# Mutating an antibody against a response regulator receiver domain

The target is a response regulator receiver domain-containing protein from *Spirosoma fluviale*.

Target sequence: MHKYLILHKIYDLVLLSKYIMRNHILFVDDDPFIGFLIQHGLKKKFELTSCTNGLQAIDWFEKGHQPDLIITDLNMPLVTGQALIERIRSSSRGQQIPILVVSANTDNIVRNYCQELGANDFIGKPFSLKELILRINRQLQSTPIA

Starting antibody Fv, each chain numbered sequentially: VH: QVQLQESGAEVMKPGASVKISCKATGYNLIYRSMEWVKQRPGHGLEWIGEIQPVLRRIYYNEKFKGKATFTADTSSNTAYMQLSSLTSEDSAVYYCARAPASGYYWGQGTTLTVSS VL: DIELTQSPATLSVTPGDSVSLSCRASQSVLKQLHWYQQKSHESPRLLIKYASQLQSGIPSRFSGSGSGTDFTLSINSVETEDFGMYFCQQVLFYPKTFGGGTKLEIK

All structures and binding outcomes here are computed predictions, not measurements.

## 1. Heavy Val54Ala

Heavy Val54Ala is a better predicted binder than the starting design and becomes the baseline. In CDR-H2, valine rests against target Ile109, Val110 and Tyr113, whereas alanine keeps only Tyr113. Neighbouring heavy Leu55 now reaches target Val110, heavy Arg32 forms a salt bridge with target Glu116, and light Leu30 meets target Leu55, although light Gln53 loses a hydrogen bond. The smaller side chain may let the antibody settle more comfortably against the target's helix.

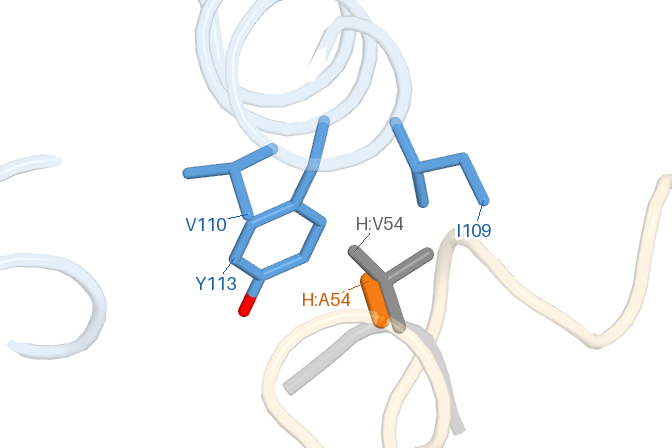
Heavy Val54Ala beside target Ile109, Val110 and Tyr113, with the old side chain gray, the new one orange and the target blue. Each close-up shows one of several predicted models, with close polar atoms joined by dashes; the description keeps to bonds found in a majority of the models.

## 2. Heavy Ser33Pro, light Lys31Glu/Tyr94Pro

Heavy Ser33Pro with light Lys31Glu/Tyr94Pro is predicted to be tolerated, and the baseline stays. In CDR-L1, Glu31 keeps lysine's backbone hydrogen bond to target Glu62 and adds a salt bridge to target Arg87, but brings negative charge close to Glu62. The prolines only graze the target, and heavy Arg32 loses its salt bridge. Gains and losses may cancel.

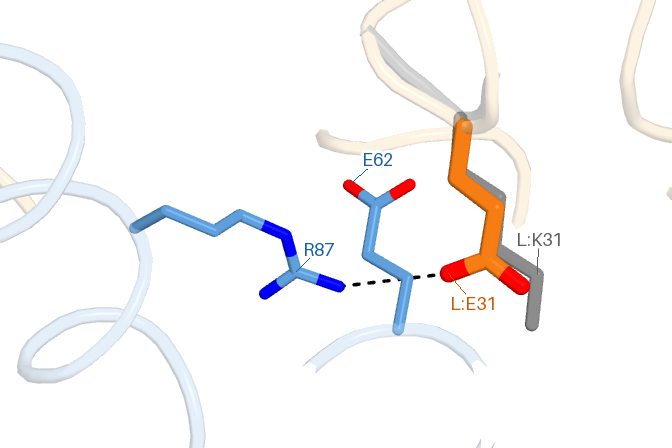
Light Lys31Glu with target Glu62 and Arg87.

## 3. Heavy Leu55Lys

With heavy Leu55Lys, the modelled interface deteriorates sharply, and no reliable complex emerges. Leucine lies against target Val110 and Tyr113. Placing a charge on that hydrophobic surface probably costs hydration without offering a partner in return.

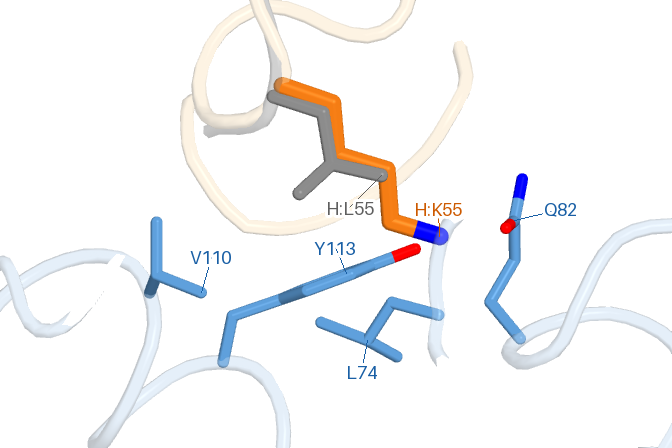
Heavy Leu55Lys, laid onto the earlier design's pose, with target Leu74, Gln82, Val110 and Tyr113.

## 4. Heavy Gln52Arg/Ala54Ile, light Lys31Tyr/Tyr50His

Heavy Gln52Arg/Ala54Ile with light Lys31Tyr/Tyr50His is a far poorer predicted binder, with no trustworthy pose. All four positions hold contacts in the baseline: heavy Gln52 hydrogen-bonds to target Gln82, heavy Ala54 meets Tyr113, light Lys31 meets Glu62, and light Tyr50 lies against Arg87 and Ser90. Renewed bulk at heavy 54 is one suspect among several.

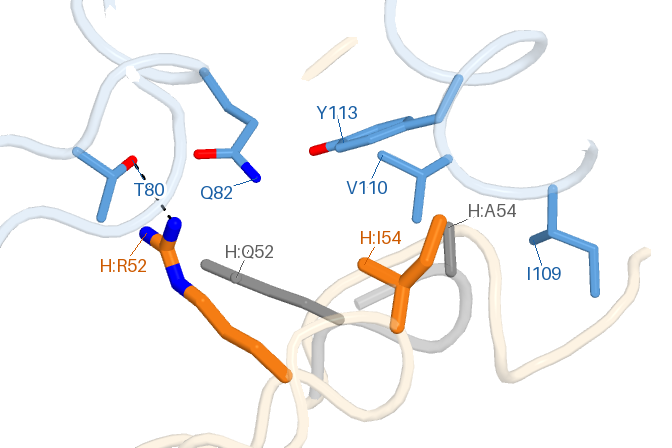
Heavy Ala54Ile/Gln52Arg with target Thr80, Gln82, Ile109, Val110 and Tyr113.

## 5. Heavy Ala54Tyr

Heavy Ala54Tyr is predicted to be severely damaging. The ring keeps alanine's contact with target Tyr113 and adds Gln82, and light Gln53 gains hydrogen bonds, but heavy Leu55 loses its hold on Tyr113. A large residue here seems to displace its neighbour, so additional contacts need not mean a better fit.

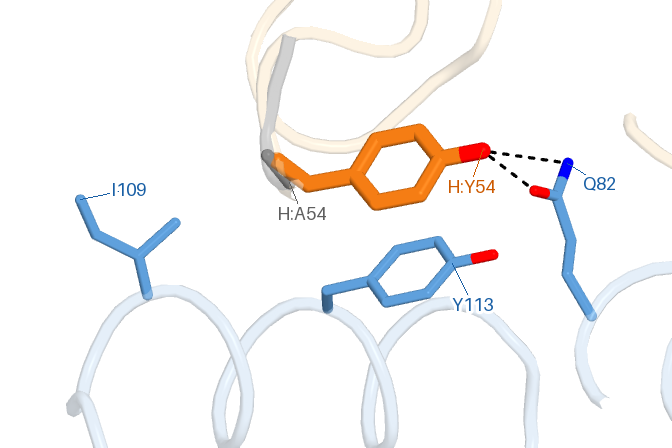
Heavy Ala54Tyr with target Gln82, Ile109 and Tyr113.

## 6. Light Leu30Trp

Light Leu30Trp makes a much poorer predicted binder that cannot be placed with confidence. The CDR-L1 leucine sits against target Leu55, Ile58 and Asp59, along one helix. Tryptophan is also hydrophobic, but its rigid double ring is probably too large for the space.

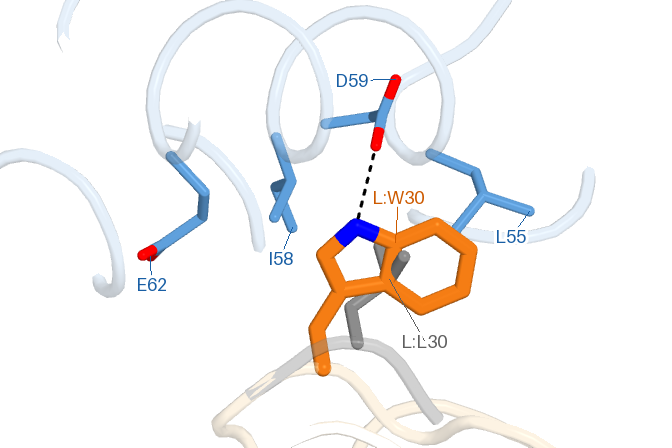
Light Leu30Trp with target Leu55, Ile58, Asp59 and Glu62.

## 7. Heavy Tyr31Phe/Arg57Ile/Ser102Thr, light Leu30Phe

The modelled interface deteriorates greatly under heavy Tyr31Phe/Arg57Ile/Ser102Thr with light Leu30Phe. Both phenylalanines keep their predecessors' packing partners, so the visible losses are polar. Heavy Ile57 cannot make arginine's hydrogen bond to target Asn75, heavy Thr102 loses a faint contact with Glu86, and light Lys31 and Gln32 both lose hydrogen bonds to Glu62. The ring at light 30 may push those neighbours away, though this variant cannot isolate it.

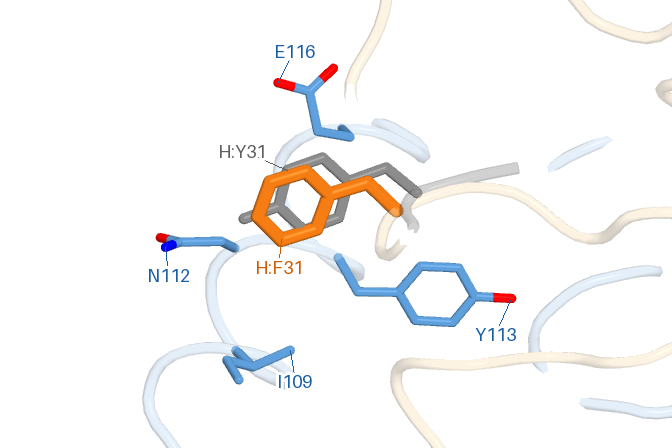
Heavy Tyr31Phe with target Ile109, Asn112, Tyr113 and Glu116.

## 8. Heavy Ile30Asp/Gln52Ser/Ala54Leu

Heavy Ile30Asp/Gln52Ser/Ala54Leu is predicted to be highly damaging and yields no dependable pose. Aspartate puts a charge where isoleucine meets target Ile109, serine may be too short to reach target Gln82, and leucine enlarges position 54. Any of these could contribute.

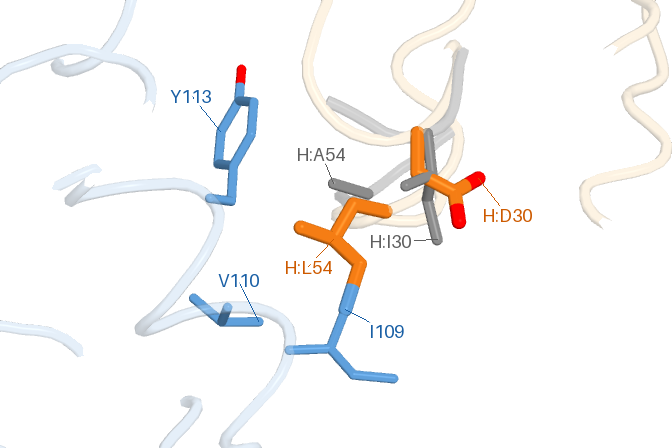
Heavy Ala54Leu/Ile30Asp with target Ile109, Val110 and Tyr113.

## 9. Heavy Ala54Glu/Arg57Leu/Ser102Asp, light Leu30Val

Heavy Ala54Glu/Arg57Leu/Ser102Asp with light Leu30Val is a far poorer predicted binder, and its placement is uncertain. Judging from the baseline, heavy Glu54 would bring size and charge against target Tyr113, heavy Leu57 could not hydrogen-bond to Asn75, and heavy Asp102 might repel Glu86. Light Val30 also shortens a packing side chain.

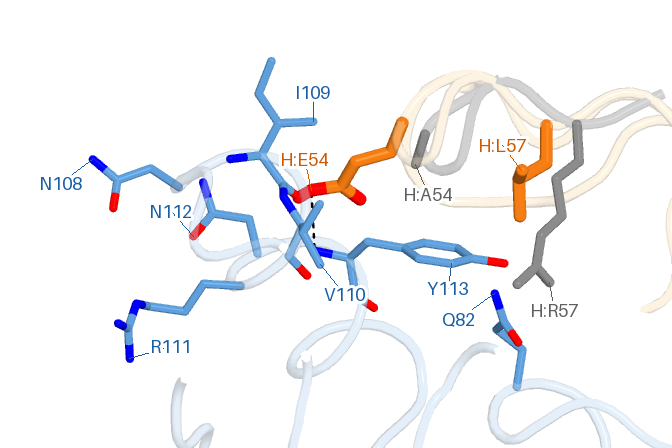
Heavy Ala54Glu/Arg57Leu with target Gln82 and the stretch from Asn108 to Tyr113.

## 10. Heavy Ala54Ile/Arg57Ser, light Phe93Tyr

For heavy Ala54Ile/Arg57Ser with light Phe93Tyr, the modelled interface deteriorates drastically, leaving no credible pose. Heavy 54 grows again, and serine lacks arginine's reach toward target Asn75. In CDR-L3, a hydroxyl is added to a ring that rests on target Leu55. The three effects cannot be separated.

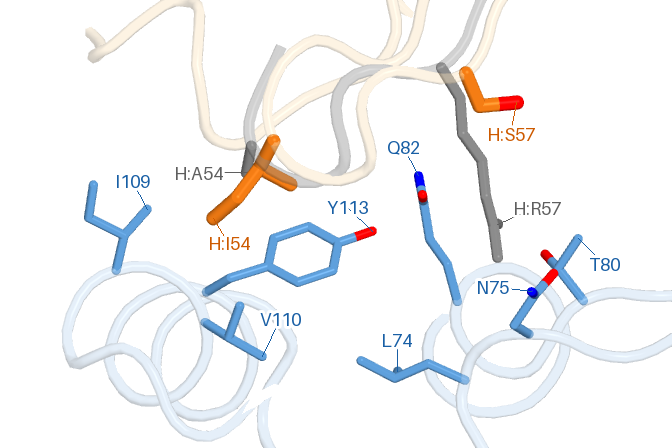
Heavy Ala54Ile/Arg57Ser with target Leu74, Asn75, Thr80, Gln82, Ile109, Val110 and Tyr113.

## 11. Heavy Tyr31Phe/Arg57Tyr/Tyr59Gly

Heavy Tyr31Phe/Arg57Tyr/Tyr59Gly is a poorer predicted binder. In CDR-H1, Phe31 preserves the packing against target Asn112, Tyr113 and Glu116. However, heavy Tyr57 loses the hydrogen bond to Asn75, heavy Gly59 gives up a slight contact with Thr80, and light Leu92 leaves Val79. Loosening along these target loops is a plausible cause.

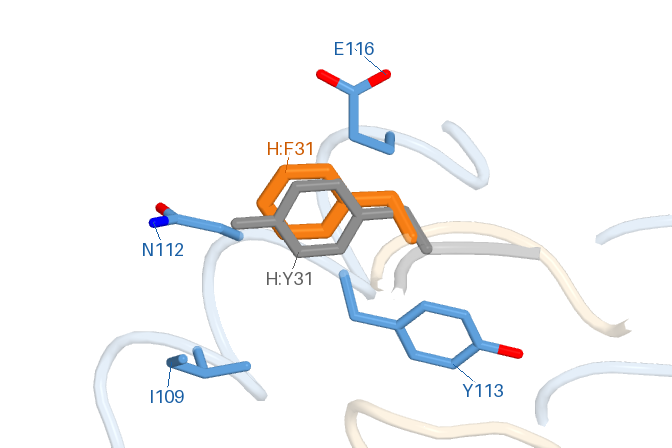
Heavy Tyr31Phe with target Ile109, Asn112, Tyr113 and Glu116.

## 12. Heavy Arg57His/Tyr59Gly/Ser102Gly

Heavy Arg57His/Tyr59Gly/Ser102Gly is predicted to be damaging. None of the new residues touches the target consistently, so the hydrogen bond to target Asn75 disappears along with marginal contacts to Thr80 and Glu86. Histidine is probably too short to replace arginine, and the glycines may make their loops more flexible.

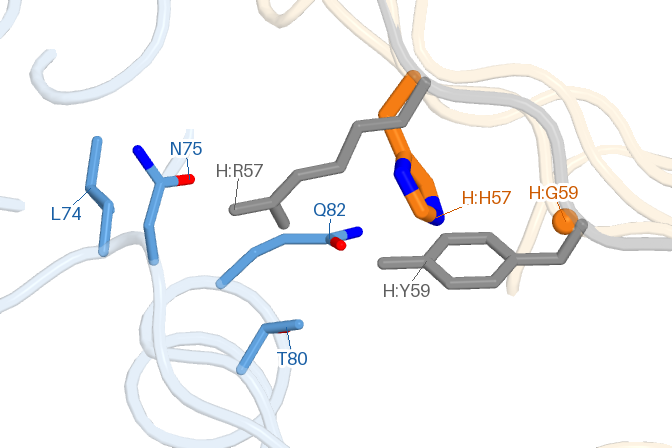
Heavy Arg57His/Tyr59Gly with target Leu74, Asn75, Thr80 and Gln82.

## 13. Heavy Arg56Glu, light Lys31Glu/Gln53Ile

With heavy Arg56Glu and light Lys31Glu/Gln53Ile, the modelled interface improves, and all three mutations enter the baseline. Heavy 56 makes no lasting contact before or after, and light 53 still only brushes target Arg87, Ser90 and Ser91. The visible gain is the salt bridge from light Glu31 to target Arg87, despite nearby Glu62. It may help, but the same bridge forms in variant 2 without an overall gain.

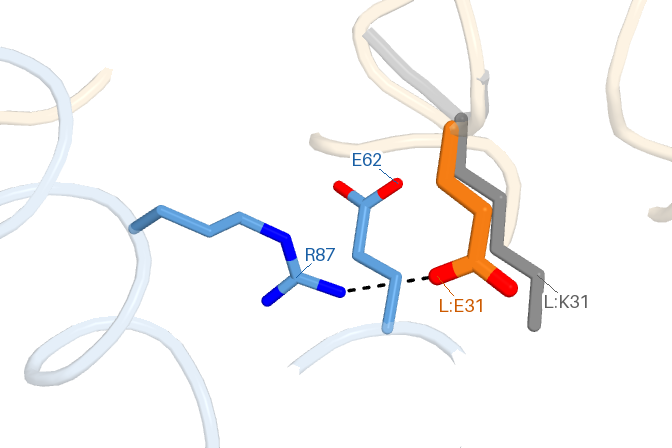
Light Lys31Glu with target Glu62 and Arg87.

## 14. Heavy Arg57Lys, light Leu30Val/Glu31Ala

Heavy Arg57Lys with light Leu30Val/Glu31Ala is neither a better nor a poorer predicted binder, so the baseline is kept. Heavy Lys57 only skims target Asn75, and light Val30 trades Leu55 and Asp59 for Ile58 and Glu62. Light Ala31 loses both the salt bridge and the backbone hydrogen bond, but also removes the like-charge pairing with Glu62, which may compensate. Neither the Asn75 bond nor the Arg87 bridge appears indispensable.

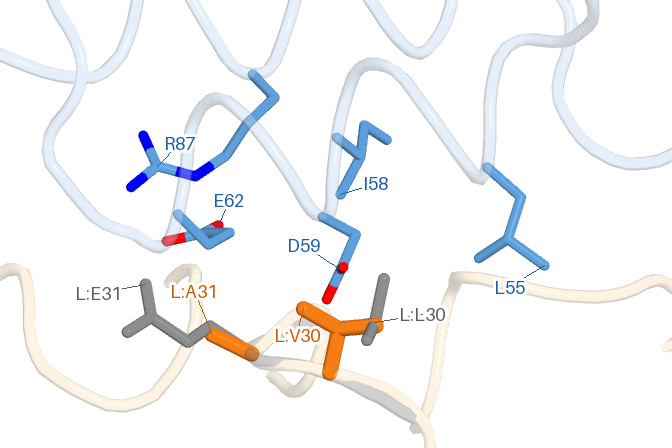
Light Leu30Val/Glu31Ala with target Leu55, Ile58, Asp59, Glu62 and Arg87.

## 15. Heavy Asn28Arg/Arg32Tyr/Ala99Arg, light Gln32Ser

Heavy Asn28Arg/Arg32Tyr/Ala99Arg with light Gln32Ser is predicted to be advantageous and becomes the baseline. Heavy Tyr32 replaces the salt bridge to target Glu116 with a hydrogen bond, while heavy Arg28 stays out of contact. In CDR-H3, Arg99 just reaches target Glu86 as Ala101 leaves it. Light Ser32 gives up packing on Ile58 and a hydrogen bond to Glu62. Positive charge near Glu86 might help, but the contacts do not explain the gain.

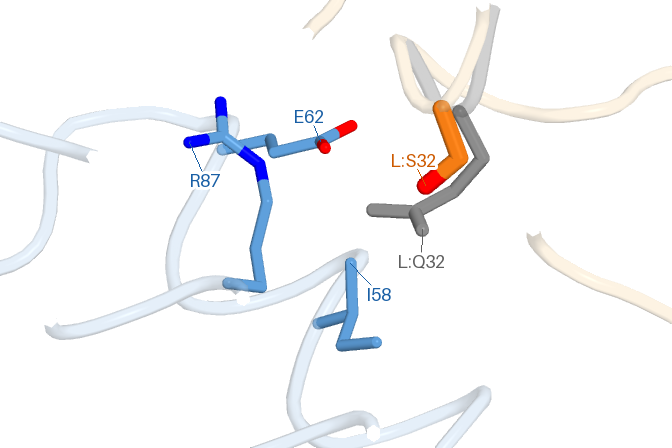
Light Gln32Ser with target Ile58, Glu62 and Arg87.

## 16. Heavy Tyr31Ile/Ser33Asp, light Ser32Asn

Heavy Tyr31Ile/Ser33Asp with light Ser32Asn is predicted to be tolerated, without replacing the baseline. Heavy Ile31 loses tyrosine's contacts with target Ile109 and Tyr113 and its hydrogen bond to Asn112. Heavy Asp33 keeps serine's bond to Gln82 and adds one to Tyr113, though it sits near the like charge of Glu86. Light Asn32 restores a bond to Glu62. The new polar contacts may offset the lost packing.

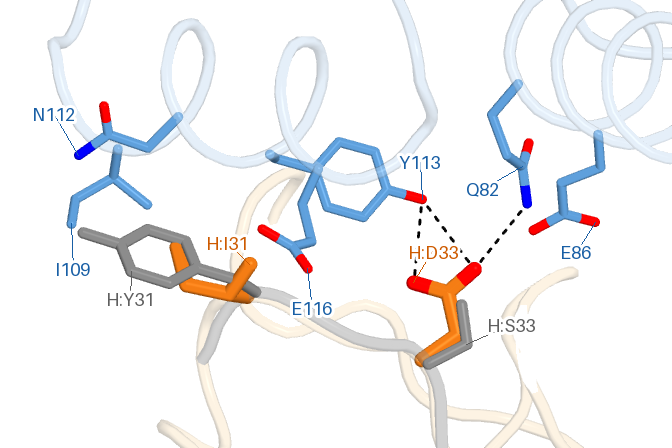
Heavy Tyr31Ile/Ser33Asp with target Gln82, Glu86, Ile109, Asn112, Tyr113 and Glu116.

## 17. Heavy Leu55Tyr/Arg99Asn, light Tyr50Phe/Phe93Tyr

Heavy Leu55Tyr/Arg99Asn with light Tyr50Phe/Phe93Tyr is a much poorer predicted binder, with no convincing pose. Heavy Tyr55 may crowd target Val110 and Tyr113, and heavy Asn99 removes the charge near Glu86. The light chain loses a hydroxyl beside target Arg87 and Ser90 and gains one beside hydrophobic Leu55 and Val79. No single mutation can be blamed.

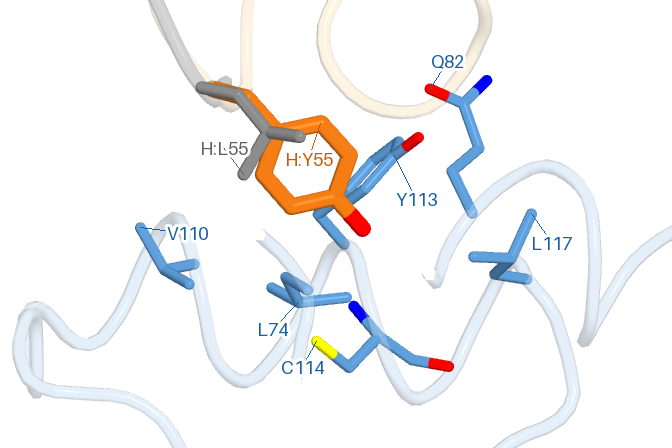
Heavy Leu55Tyr, laid onto the earlier design's pose, with target Leu74, Gln82, Val110, Tyr113, Cys114 and Leu117.

## The resulting design

Variant 15 is the best overall, a far better predicted binder than the start, with a confidently modelled interface. It carries heavy Asn28Arg/Arg32Tyr/Val54Ala/Arg56Glu/Ala99Arg and light Lys31Glu/Gln32Ser/Gln53Ile.

Final sequence: VH: QVQLQESGAEVMKPGASVKISCKATGYRLIYYSMEWVKQRPGHGLEWIGEIQPALERIYYNEKFKGKATFTADTSSNTAYMQLSSLTSEDSAVYYCARRPASGYYWGQGTTLTVSS VL: DIELTQSPATLSVTPGDSVSLSCRASQSVLESLHWYQQKSHESPRLLIKYASILQSGIPSRFSGSGSGTDFTLSINSVETEDFGMYFCQQVLFYPKTFGGGTKLEIK

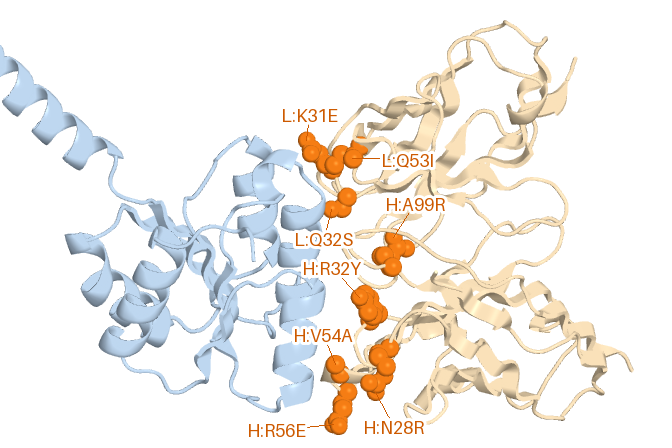
The final complex, with the target pale blue, the binder pale orange and side chains that differ from the start as orange spheres.

## What this target wants

On the heavy chain, the predictions favor a close, largely hydrophobic fit against target Ile109, Val110 and Tyr113. The clearest preferences are small alanine at 54 and leucine at 55, supported by Ile30 and Tyr31. Around that patch, the best model uses hydrogen bonds from heavy Tyr31 to target Asn112, Tyr32 to Glu116, Ser33 and Gln52 to Gln82, and Arg57 to Asn75. At heavy 57, only lysine appears as a replacement without predicted loss, though every substitution there comes with other mutations.

On the light chain, the predictions favor a modest aliphatic residue at 30 against target Leu55, Ile58 and Asp59. Light Leu92 and Phe93 cover target Leu55 and Val79, and Tyr50 lies against Arg87 and Ser90. Light 31 is more permissive, with glutamate able to pair with target Arg87.

Above all, the predictions argue against bulk at heavy 54, positive charge at heavy 55 and a large ring at light 30, each supported by a single mutation.